The target was a nuclease from Eubacteriales: MEIKDNYTRRAIVVNVVDGDTVDVDIDLGYYMIARHRVRLLRVNSPEKFGETRQAGFAAKEFTTNELLGKEVFLVSKKTDSFKRWLGEIYYNKDGELRNISDELLKSGNAIEYMV

The starting antibody Fv, numbered sequentially along its heavy (HC) and light (LC) chains, was: VH: QVQLQESGPGLVKPSETLSLTCTVSGGSISAPKRLWGWIRQPPGKGLEWIGSIYNLELIKYNPSLKSRVTISVDTSKNQFSLKMNSMTAADTAVYYCARDGDYDDDDDELSEDDYFEYWGQGTLVTVSS VL: QSALTQPPSVSGAPGQRVAISCTGSSANIGGGYGVHWYQQLPRTAPKLLIYGNSKRPSGVPDRFSGSQSGTSASLVITGLQPEDEADYFCQSWDVGSDSMVFGTGTKVTVL

Structure prediction before any mutation:
């Protein structure tokens, strides 16, 4: 039997920074909670200023409506720079497991981005 | 307000270790959520990032230099330091220490991260026999 | 690892407009990692000129402006003045190499 760490943690989304970035409280077990900023893998949402301002706020609103305040599953293995982690976020909606990056792509609120 | 000053030897022999210190005044090295970095510039050439420490916890180095570079912090002296082993003539440069900009942590835009607003005056390090 | 590409030099007469390009990749500029610009006067430390693609720190004149599109960025100087003669560097984060990357640098000459 091989024991594997799949890097999946329960978390609560406590803030939505923009369409592809959220702040989460991660349950590390052992009565430990860590607050981190997570950049969503596979997507890039529009900037909330300049020519794309309207689309950027629309993407932020979308992610806010789907995730804010909810318990989610975070899969994250590394940081992208100093201040945020890269990850996938899974959540339950209407009895169905969803991935927010997939939902952003389907809704047109983000474009594909290979990291 | 925040001020940074590099100090250390101006001359280093080939194969030896460079040690530089950045002294911070008008602010605290222990301030939370701050990015402190080392950058160098060979004479007449461009800027090269050496490495940075974020929140006194996360350190990252330029991959091309990582094997011979160490960044450390001395909070009691309000300083952070650079050590670079195995110096060669190619390492002759002006060395700068720097800190990131003053911004609100609840900023909405990711594009506003990972830059330097406050710089030391720089110190020339020459590698020569 | 890889630098952001800038033209080696640009020039203009006083009062004119110059633009400096900064070309990157999907691993940096194209990934939403901000582009920052520094002005370096002769024998001085770099000075932050633009951050977050287009924002000016306090004290930077509005004749300096920045923009980003796709995998490239641009710094525009309007109303060119003699004191603008300097080296200009762009900078971003590169997630592929997990490192901070600077542009190759552009010397602006005021004719």
């Amino acid at each position: 039997m091989e024991i594997k760490d799949n890097y999946t943690r329960r978390a609560i989304v406590v803030n939505v920074v923009d369409g592809d970035t959220v702040d989460v409280d991660i349950d590390l077990g052992y009565y430990m909670i860590a607050r981190h900023r997570v950049r969503l893998l596979r997507v890039n949402s529009p900037e909330k200023f300049g020519e794309t301002r309207q689309a950027g706020f629309a993407a932020k609103e979308f992610t806010t409506n789907e995730l804010l305040g909810k318990e989610v599953f975070l899969v994250s293995k590394k940081t992208d720079s100093f201040k945020r982690w890269l990850g996938e976020i899974y959540y339950n909606k209407d009895g169905e497991l969803r991935n927010i990056s997939d939902e952003l792509l389907k809704s047109g609120n983000a474009i594909e981005y290979m990291v | 307000q925040v001020q940074l000053q590099e100090s250390g030897p101006g001359l280093v022999k080939p194969s030896e270790t460079l040690s530089l210190t950045c002294t911070v005044s008008g602010g605290s090295i222990s301030a939370p959520k701050r990015l402190w970095g080392w950058i160098r510039q060979p004479p007449g050439k461009g800027l090269e990032w050496i490495g940075s420490i974020y929140n006194l916890e996360l350190i990252k180095y330029n991959p091309s230099l990582k094997s011979r570079v160490t960044i450390s912090v001395d909070t009691s002296k309000n300083q952070f330091s650079l050590k670079m082993n195995s110096m060669t003539a190619a390492d002759t440069a002006v060395y700068y220490c720097a800190r990131d900009g003053d911004y609100d942590d609840d900023d909405d835009e990711l594009s506003e991260d990972d830059y330097f607003e406050y710089w030391g005056q720089g110190t020339l390090v020459t590698v020569s026999s | 690892q890889s630098a952001l590409t800038q033209p080696p030099s640009v020039s203009g007469a006083p009062g004119q407009r110059v633009a400096i390009s900064c070309t990157g990749s999907s691993a940096n500029i194209g990934g939403g990692y901000g582009v920052h610009w520094y002005q370096q006067l002769p024998r001085t430390a770099p000075k932050l000129l633009i951050y977050g693609n287009s924002k000016r720190p306090s004290g930077v004149p509005d004749r300096f402006s920045g923009s980003q599109s796709g995998t490239s960025a641009s710094l525009v100087i309007t109303g060119l003045q003699p004191e603008d003669e300097a080296d200009y560097f762009c900078q971003s984060w590169d997630v592929g190499s997990d490192s901070m990357v600077f542009g190759t640098g552009t010397k602006v000459t005021v004719l």

All structures and outcomes here were computed predictions, not laboratory measurements.

The first candidate put tyrosine in place of HC Asp114, which hydrogen-bonded to target Ser81, and alanine in place of LC Gly32, which grazed target Glu47. Predicted binding became far worse, and no reliable pose emerged. Both swaps added bulk and may have crowded the interface. The starting design remained the reference.

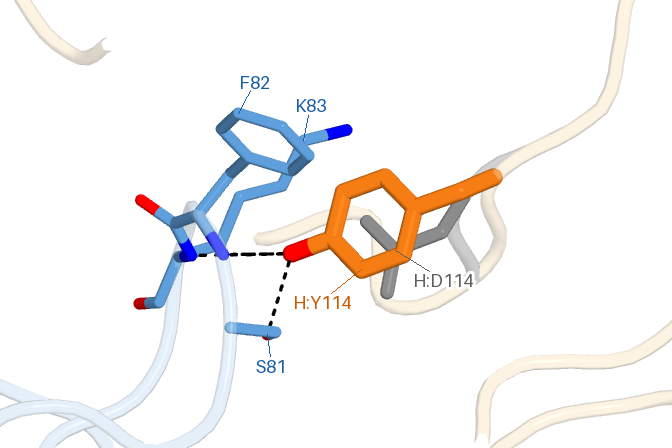
Tyrosine in place of HC Asp114 near target Ser81, Phe82 and Lys83, with the old side chain gray, the new one orange and target residues blue. Each close-up shows one of several predicted models, with close polar atoms joined by dashes; the text goes by what most predictions agree on, which may be fewer bonds.

Next came aspartate in place of HC Tyr103, which had no steady contact, and arginine in place of HC Glu109, which touched target Phe49 and paired with Lys48 but lay near the like-charged Asp18. In the model, this pair appeared to bind better, and it became the reference. Arg109 kept the Phe49 contact, Asp103 remained unengaged, and HC Asp108 and Asp113 gained salt bridges to target Arg84. Relieving repulsion from Asp18 may have outweighed losing the Lys48 pairing, though neither swap was tested alone.

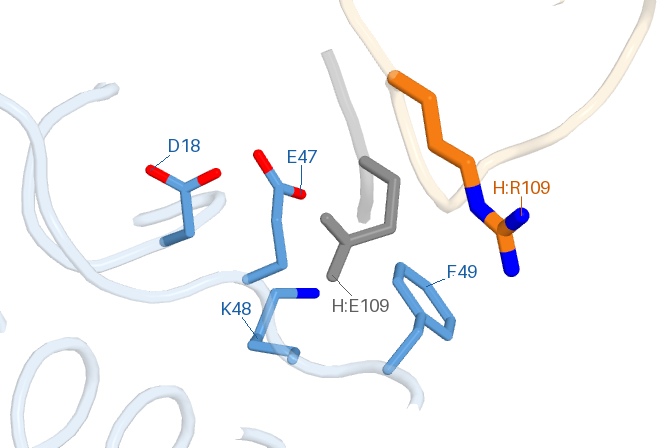
Arginine in place of HC Glu109, with target Asp18, Glu47, Lys48 and Phe49.

Leucine was then tried in place of HC Asp108, which formed salt bridges with target Arg37 and Arg84, alongside glutamate in place of LC Gly96, which brushed target Val115. Under these swaps, predicted affinity fell. Leu108 only grazed Arg37, Glu96 found no steady partner, and two LC hydrogen bonds to target Arg39 vanished. A hydrocarbon side chain probably suited this basic patch poorly.

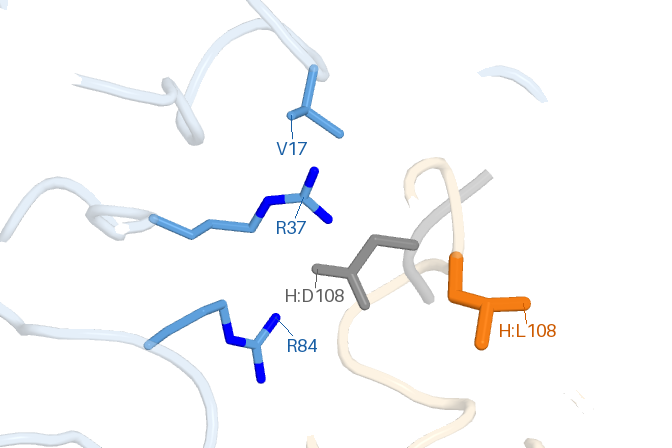
Leucine in place of HC Asp108, with target Val17, Arg37 and Arg84.

The fourth candidate had valine in place of HC Ser52 and isoleucine in place of LC Trp93. Both original residues rested against target Phe82, and the tryptophan also against Ser81. The computed change was a large loss of binding, with no dependable pose. Branched side chains may have reshaped the pocket around Phe82, crowding one wall and removing a broad aromatic face from another.

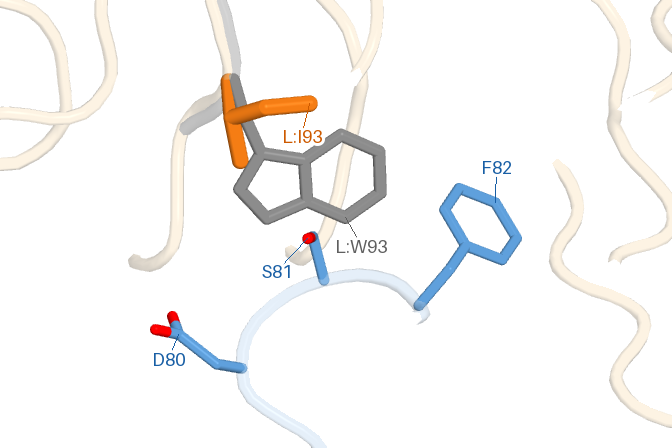
Isoleucine in place of LC Trp93, laid onto the earlier pose, with target Asp80, Ser81 and Phe82.

Another candidate placed tyrosine at HC Leu58, which lay against target Thr79 and Phe82, and proline at LC Gly31, whose backbone hydrogen-bonded to target Arg39. The prediction judged it severely detrimental and could not place it confidently. Proline may have distorted LC CDR1, or tyrosine may have been too large beside Phe82.

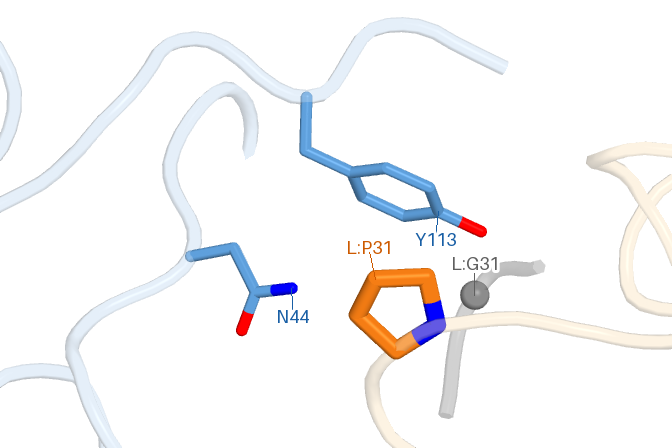
Proline in place of LC Gly31, laid onto the earlier pose, with target Asn44 and Tyr113.

HC Leu58 was revisited with methionine, together with serine in place of LC Asp98, which lightly touched target Thr79. This time, predicted binding stayed about where it was, and the reference was retained. Met58 covered Thr79 and Phe82 as leucine had, while Ser98 made no lasting contact. A flexible hydrophobic side chain of similar size apparently served equally well.

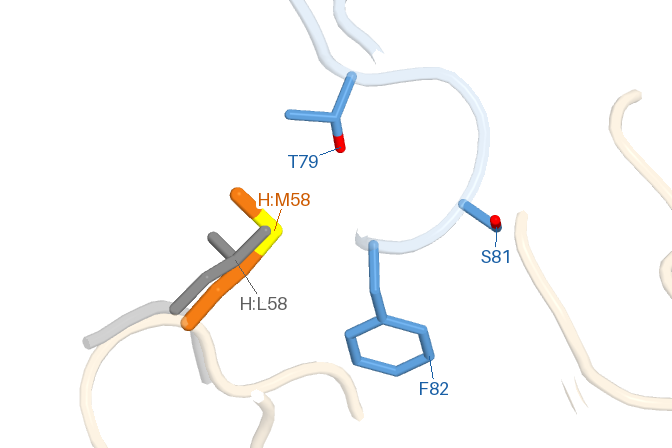
Methionine in place of HC Leu58, with target Thr79, Ser81 and Phe82.

The seventh candidate carried phenylalanine in place of LC Gly31, the backbone partner of target Arg39, and glutamate in place of LC Val95, which nestled against target Val115. In the model, it appeared to bind less well. Glu95 formed a salt bridge with target Lys78, and the Phe31 backbone bonded to target Tyr113, while LC Ser26 lost its own bond to that tyrosine. The new ion pair seemingly could not repay the lost packing and rearranged hydrogen bonds.

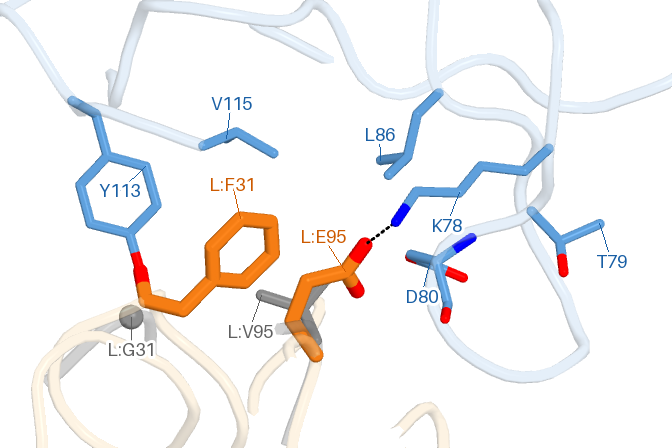
Glutamate in place of LC Val95 and phenylalanine in place of LC Gly31, with target Lys78, Thr79, Asp80, Leu86, Tyr113 and Val115.

Arginine in place of HC Lys60 was then paired with lysine in place of HC Arg109. Lys60 had hydrogen-bonded to target Thr79 and the Ser81 backbone and leaned on Phe82, while Arg109 touched target Phe49. Under these swaps, expected affinity dropped sharply, leaving no trustworthy pose. Both preserved charge, which suggested that shape or hydrogen-bonding geometry mattered at one or both sites.

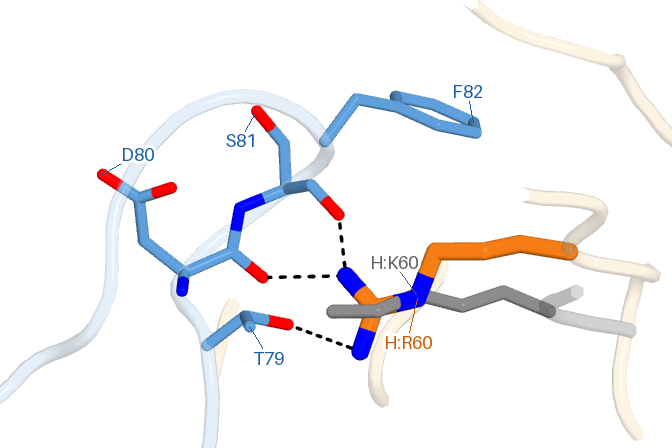
Arginine in place of HC Lys60, with target Thr79, Asp80, Ser81 and Phe82.

The ninth candidate introduced methionine in place of HC Leu35 and valine in place of HC Tyr54. Both original residues contacted target Phe82, and the tyrosine also met Lys83. The computed result was a steep decrease in binding, without a settled pose. Losing the tyrosine ring plausibly opened the pocket, although methionine could also have fitted badly.

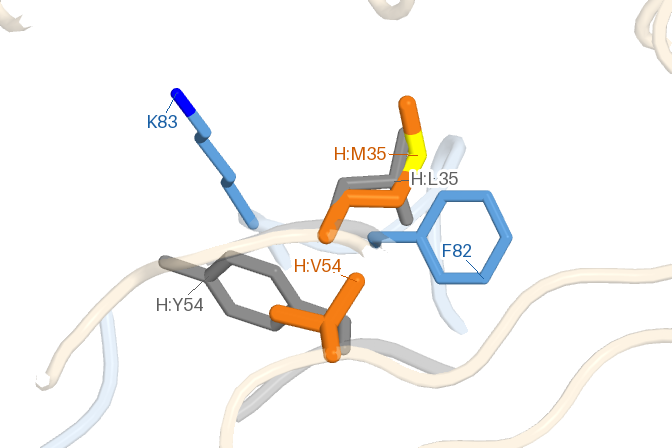
Valine in place of HC Tyr54 and methionine in place of HC Leu35, laid onto the earlier pose, with target Phe82 and Lys83.

Isoleucine was next tried in place of HC Leu110, which lay against target Arg84, with alanine in place of HC Asp114, the hydrogen-bond partner of target Ser81. The predicted effect on binding was negligible, so the reference stood. The pose nevertheless shifted: Ile110 met target Asp23, Arg35, His36 and Arg37, Ala114 touched Phe82, and HC Asp113 took over the bond to Ser81. The Asp114 bond thus seemed replaceable, making bulk a likelier explanation for the first candidate's result.

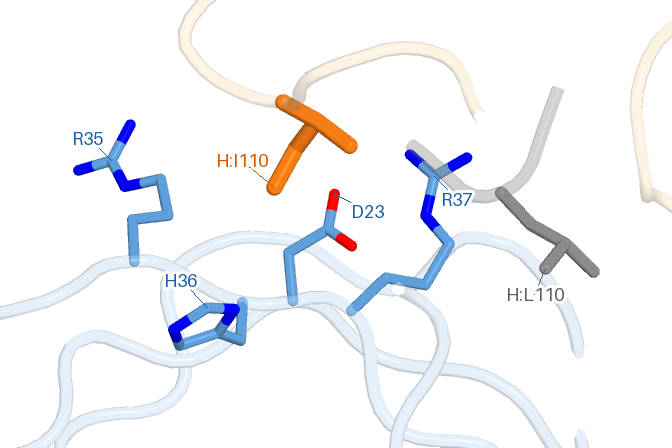
Isoleucine in place of HC Leu110, with the old binder laid onto the new pose, beside target Asp23, Arg35, His36 and Arg37.

The eleventh candidate put arginine in place of both LC Ser54, which had no steady contact, and LC Gly96, which skimmed target Val115. Here, predicted binding improved, and the candidate became the reference. Neither arginine gained a contact, and HC Asp108 lost its salt bridge to target Arg84, so the contacts did not explain the gain.

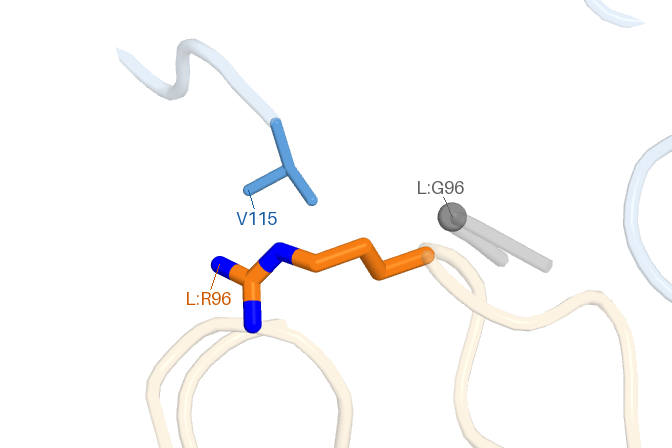
Arginine in place of LC Gly96, with target Val115.

Tryptophan followed in place of LC Ser26, whose backbone bonded to target Tyr113, with alanine in place of LC Arg96, which just reached target Val115. In the model, these swaps appeared to weaken binding. Trp26 kept the backbone bond, Ala96 lost touch with the target, and HC Asp100 gained a salt bridge to target Lys83. The cause was unclear, though the result fitted a preference for arginine at LC position 96.

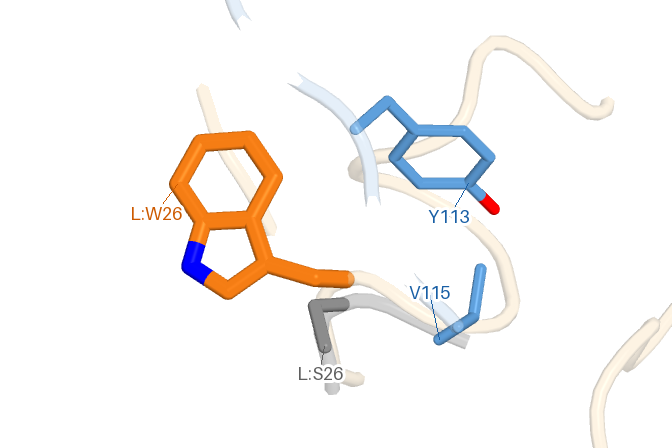
Tryptophan in place of LC Ser26, with target Tyr113 and Val115.

Another candidate had arginine in place of HC Pro32, which lacked a steady contact, and serine in place of HC Leu110, then lying against target Arg39 and Arg84. Under these swaps, predicted affinity rose, giving a new reference. Neither new residue held a contact, but HC Asp100 paired with target Lys83, the HC Asp107 backbone bonded to target Lys48, and HC Arg109 left Phe49 to form salt bridges with target Asp20 and Glu47. The smaller serine may have let HC CDR3 settle differently, although Arg32 could have contributed.

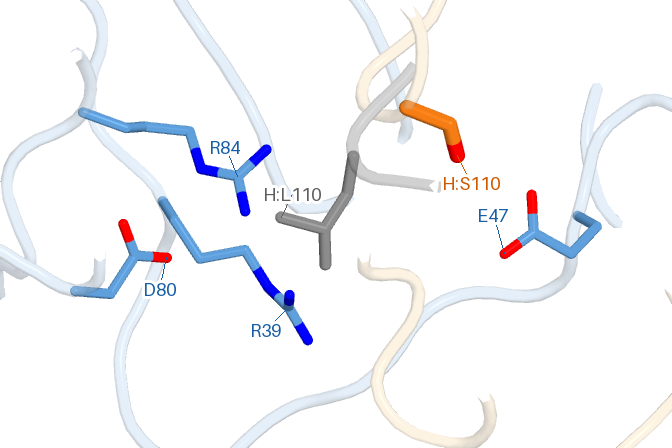
Serine in place of HC Leu110, with target Arg39, Glu47, Asp80 and Arg84.

The fourteenth candidate combined phenylalanine in place of HC Lys60, which bonded to target Thr79 and touched Phe82, with asparagine in place of HC Asp106, which lay near the like-charged target Asp23. The prediction found it strongly detrimental and gave no reliable pose. Removing a repulsion should ordinarily help, so suspicion fell on the loss of Lys60, as in the earlier arginine swap there.

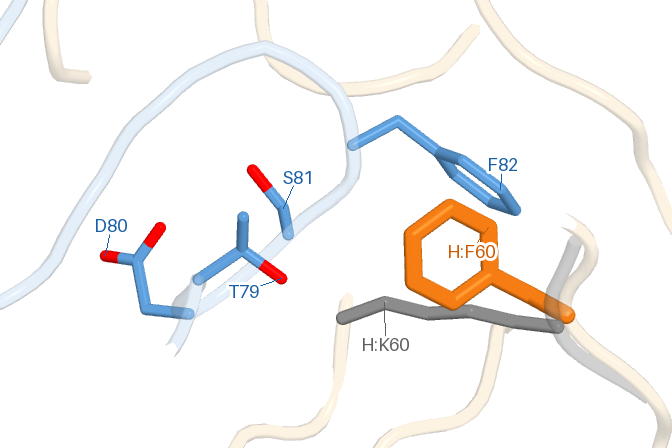
Phenylalanine in place of HC Lys60, laid onto the earlier pose, with target Thr79, Asp80, Ser81 and Phe82.

The thirteenth candidate was the best overall, with a confidently modelled interface and far better predicted binding than the start. It carried HC Arg32, Asp103, Arg109 and Ser110, and LC Arg54 and Arg96.

Its sequence was: VH: QVQLQESGPGLVKPSETLSLTCTVSGGSISARKRLWGWIRQPPGKGLEWIGSIYNLELIKYNPSLKSRVTISVDTSKNQFSLKMNSMTAADTAVYYCARDGDDDDDDDRSSEDDYFEYWGQGTLVTVSS VL: QSALTQPPSVSGAPGQRVAISCTGSSANIGGGYGVHWYQQLPRTAPKLLIYGNRKRPSGVPDRFSGSQSGTSASLVITGLQPEDEADYFCQSWDVRSDSMVFGTGTKVTVL

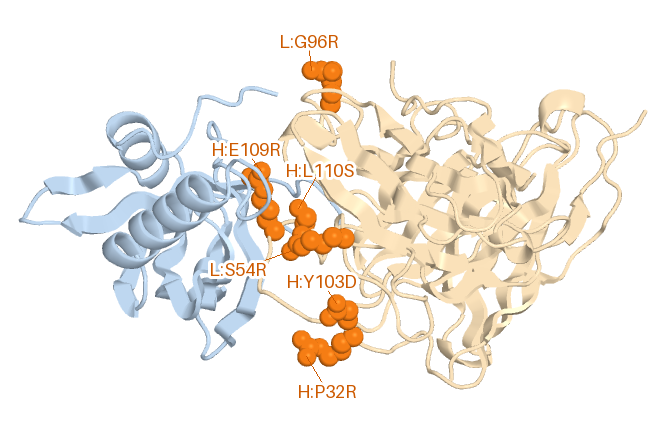
The whole final complex, with the target pale blue, the binder pale orange and side chains that differ from the start as orange spheres.

Above all, the predictions favored a snug, largely hydrophobic and aromatic pocket for target Phe82, built from HC Leu35, Trp49, Ser52, Tyr54, Leu58 and Lys60 with LC Trp93. Methionine was tolerated at HC position 58, while lysine seemed best kept at 60, bonding to target Thr79. On the LC, they favored Tyr33 against target Asp80, hydrophobic Val95 against target Val115, and a glycine-rich CDR1 whose backbone reached target Arg39, Asn44 and Tyr113.

In HC CDR3, they favored matched charges: Asp100, Glu112 and Asp113 facing target Lys83, Arg37 and Arg84, respectively, and Arg109 reaching target Asp20 and Glu47, with a small serine beside it at 110. Because swaps always came in pairs, individual preferences remained inferences. The changes to avoid were those that reshaped the Phe82 pocket, replaced LC Gly31, added bulk at HC position 114 or traded an acid facing target arginines for a hydrophobic side chain.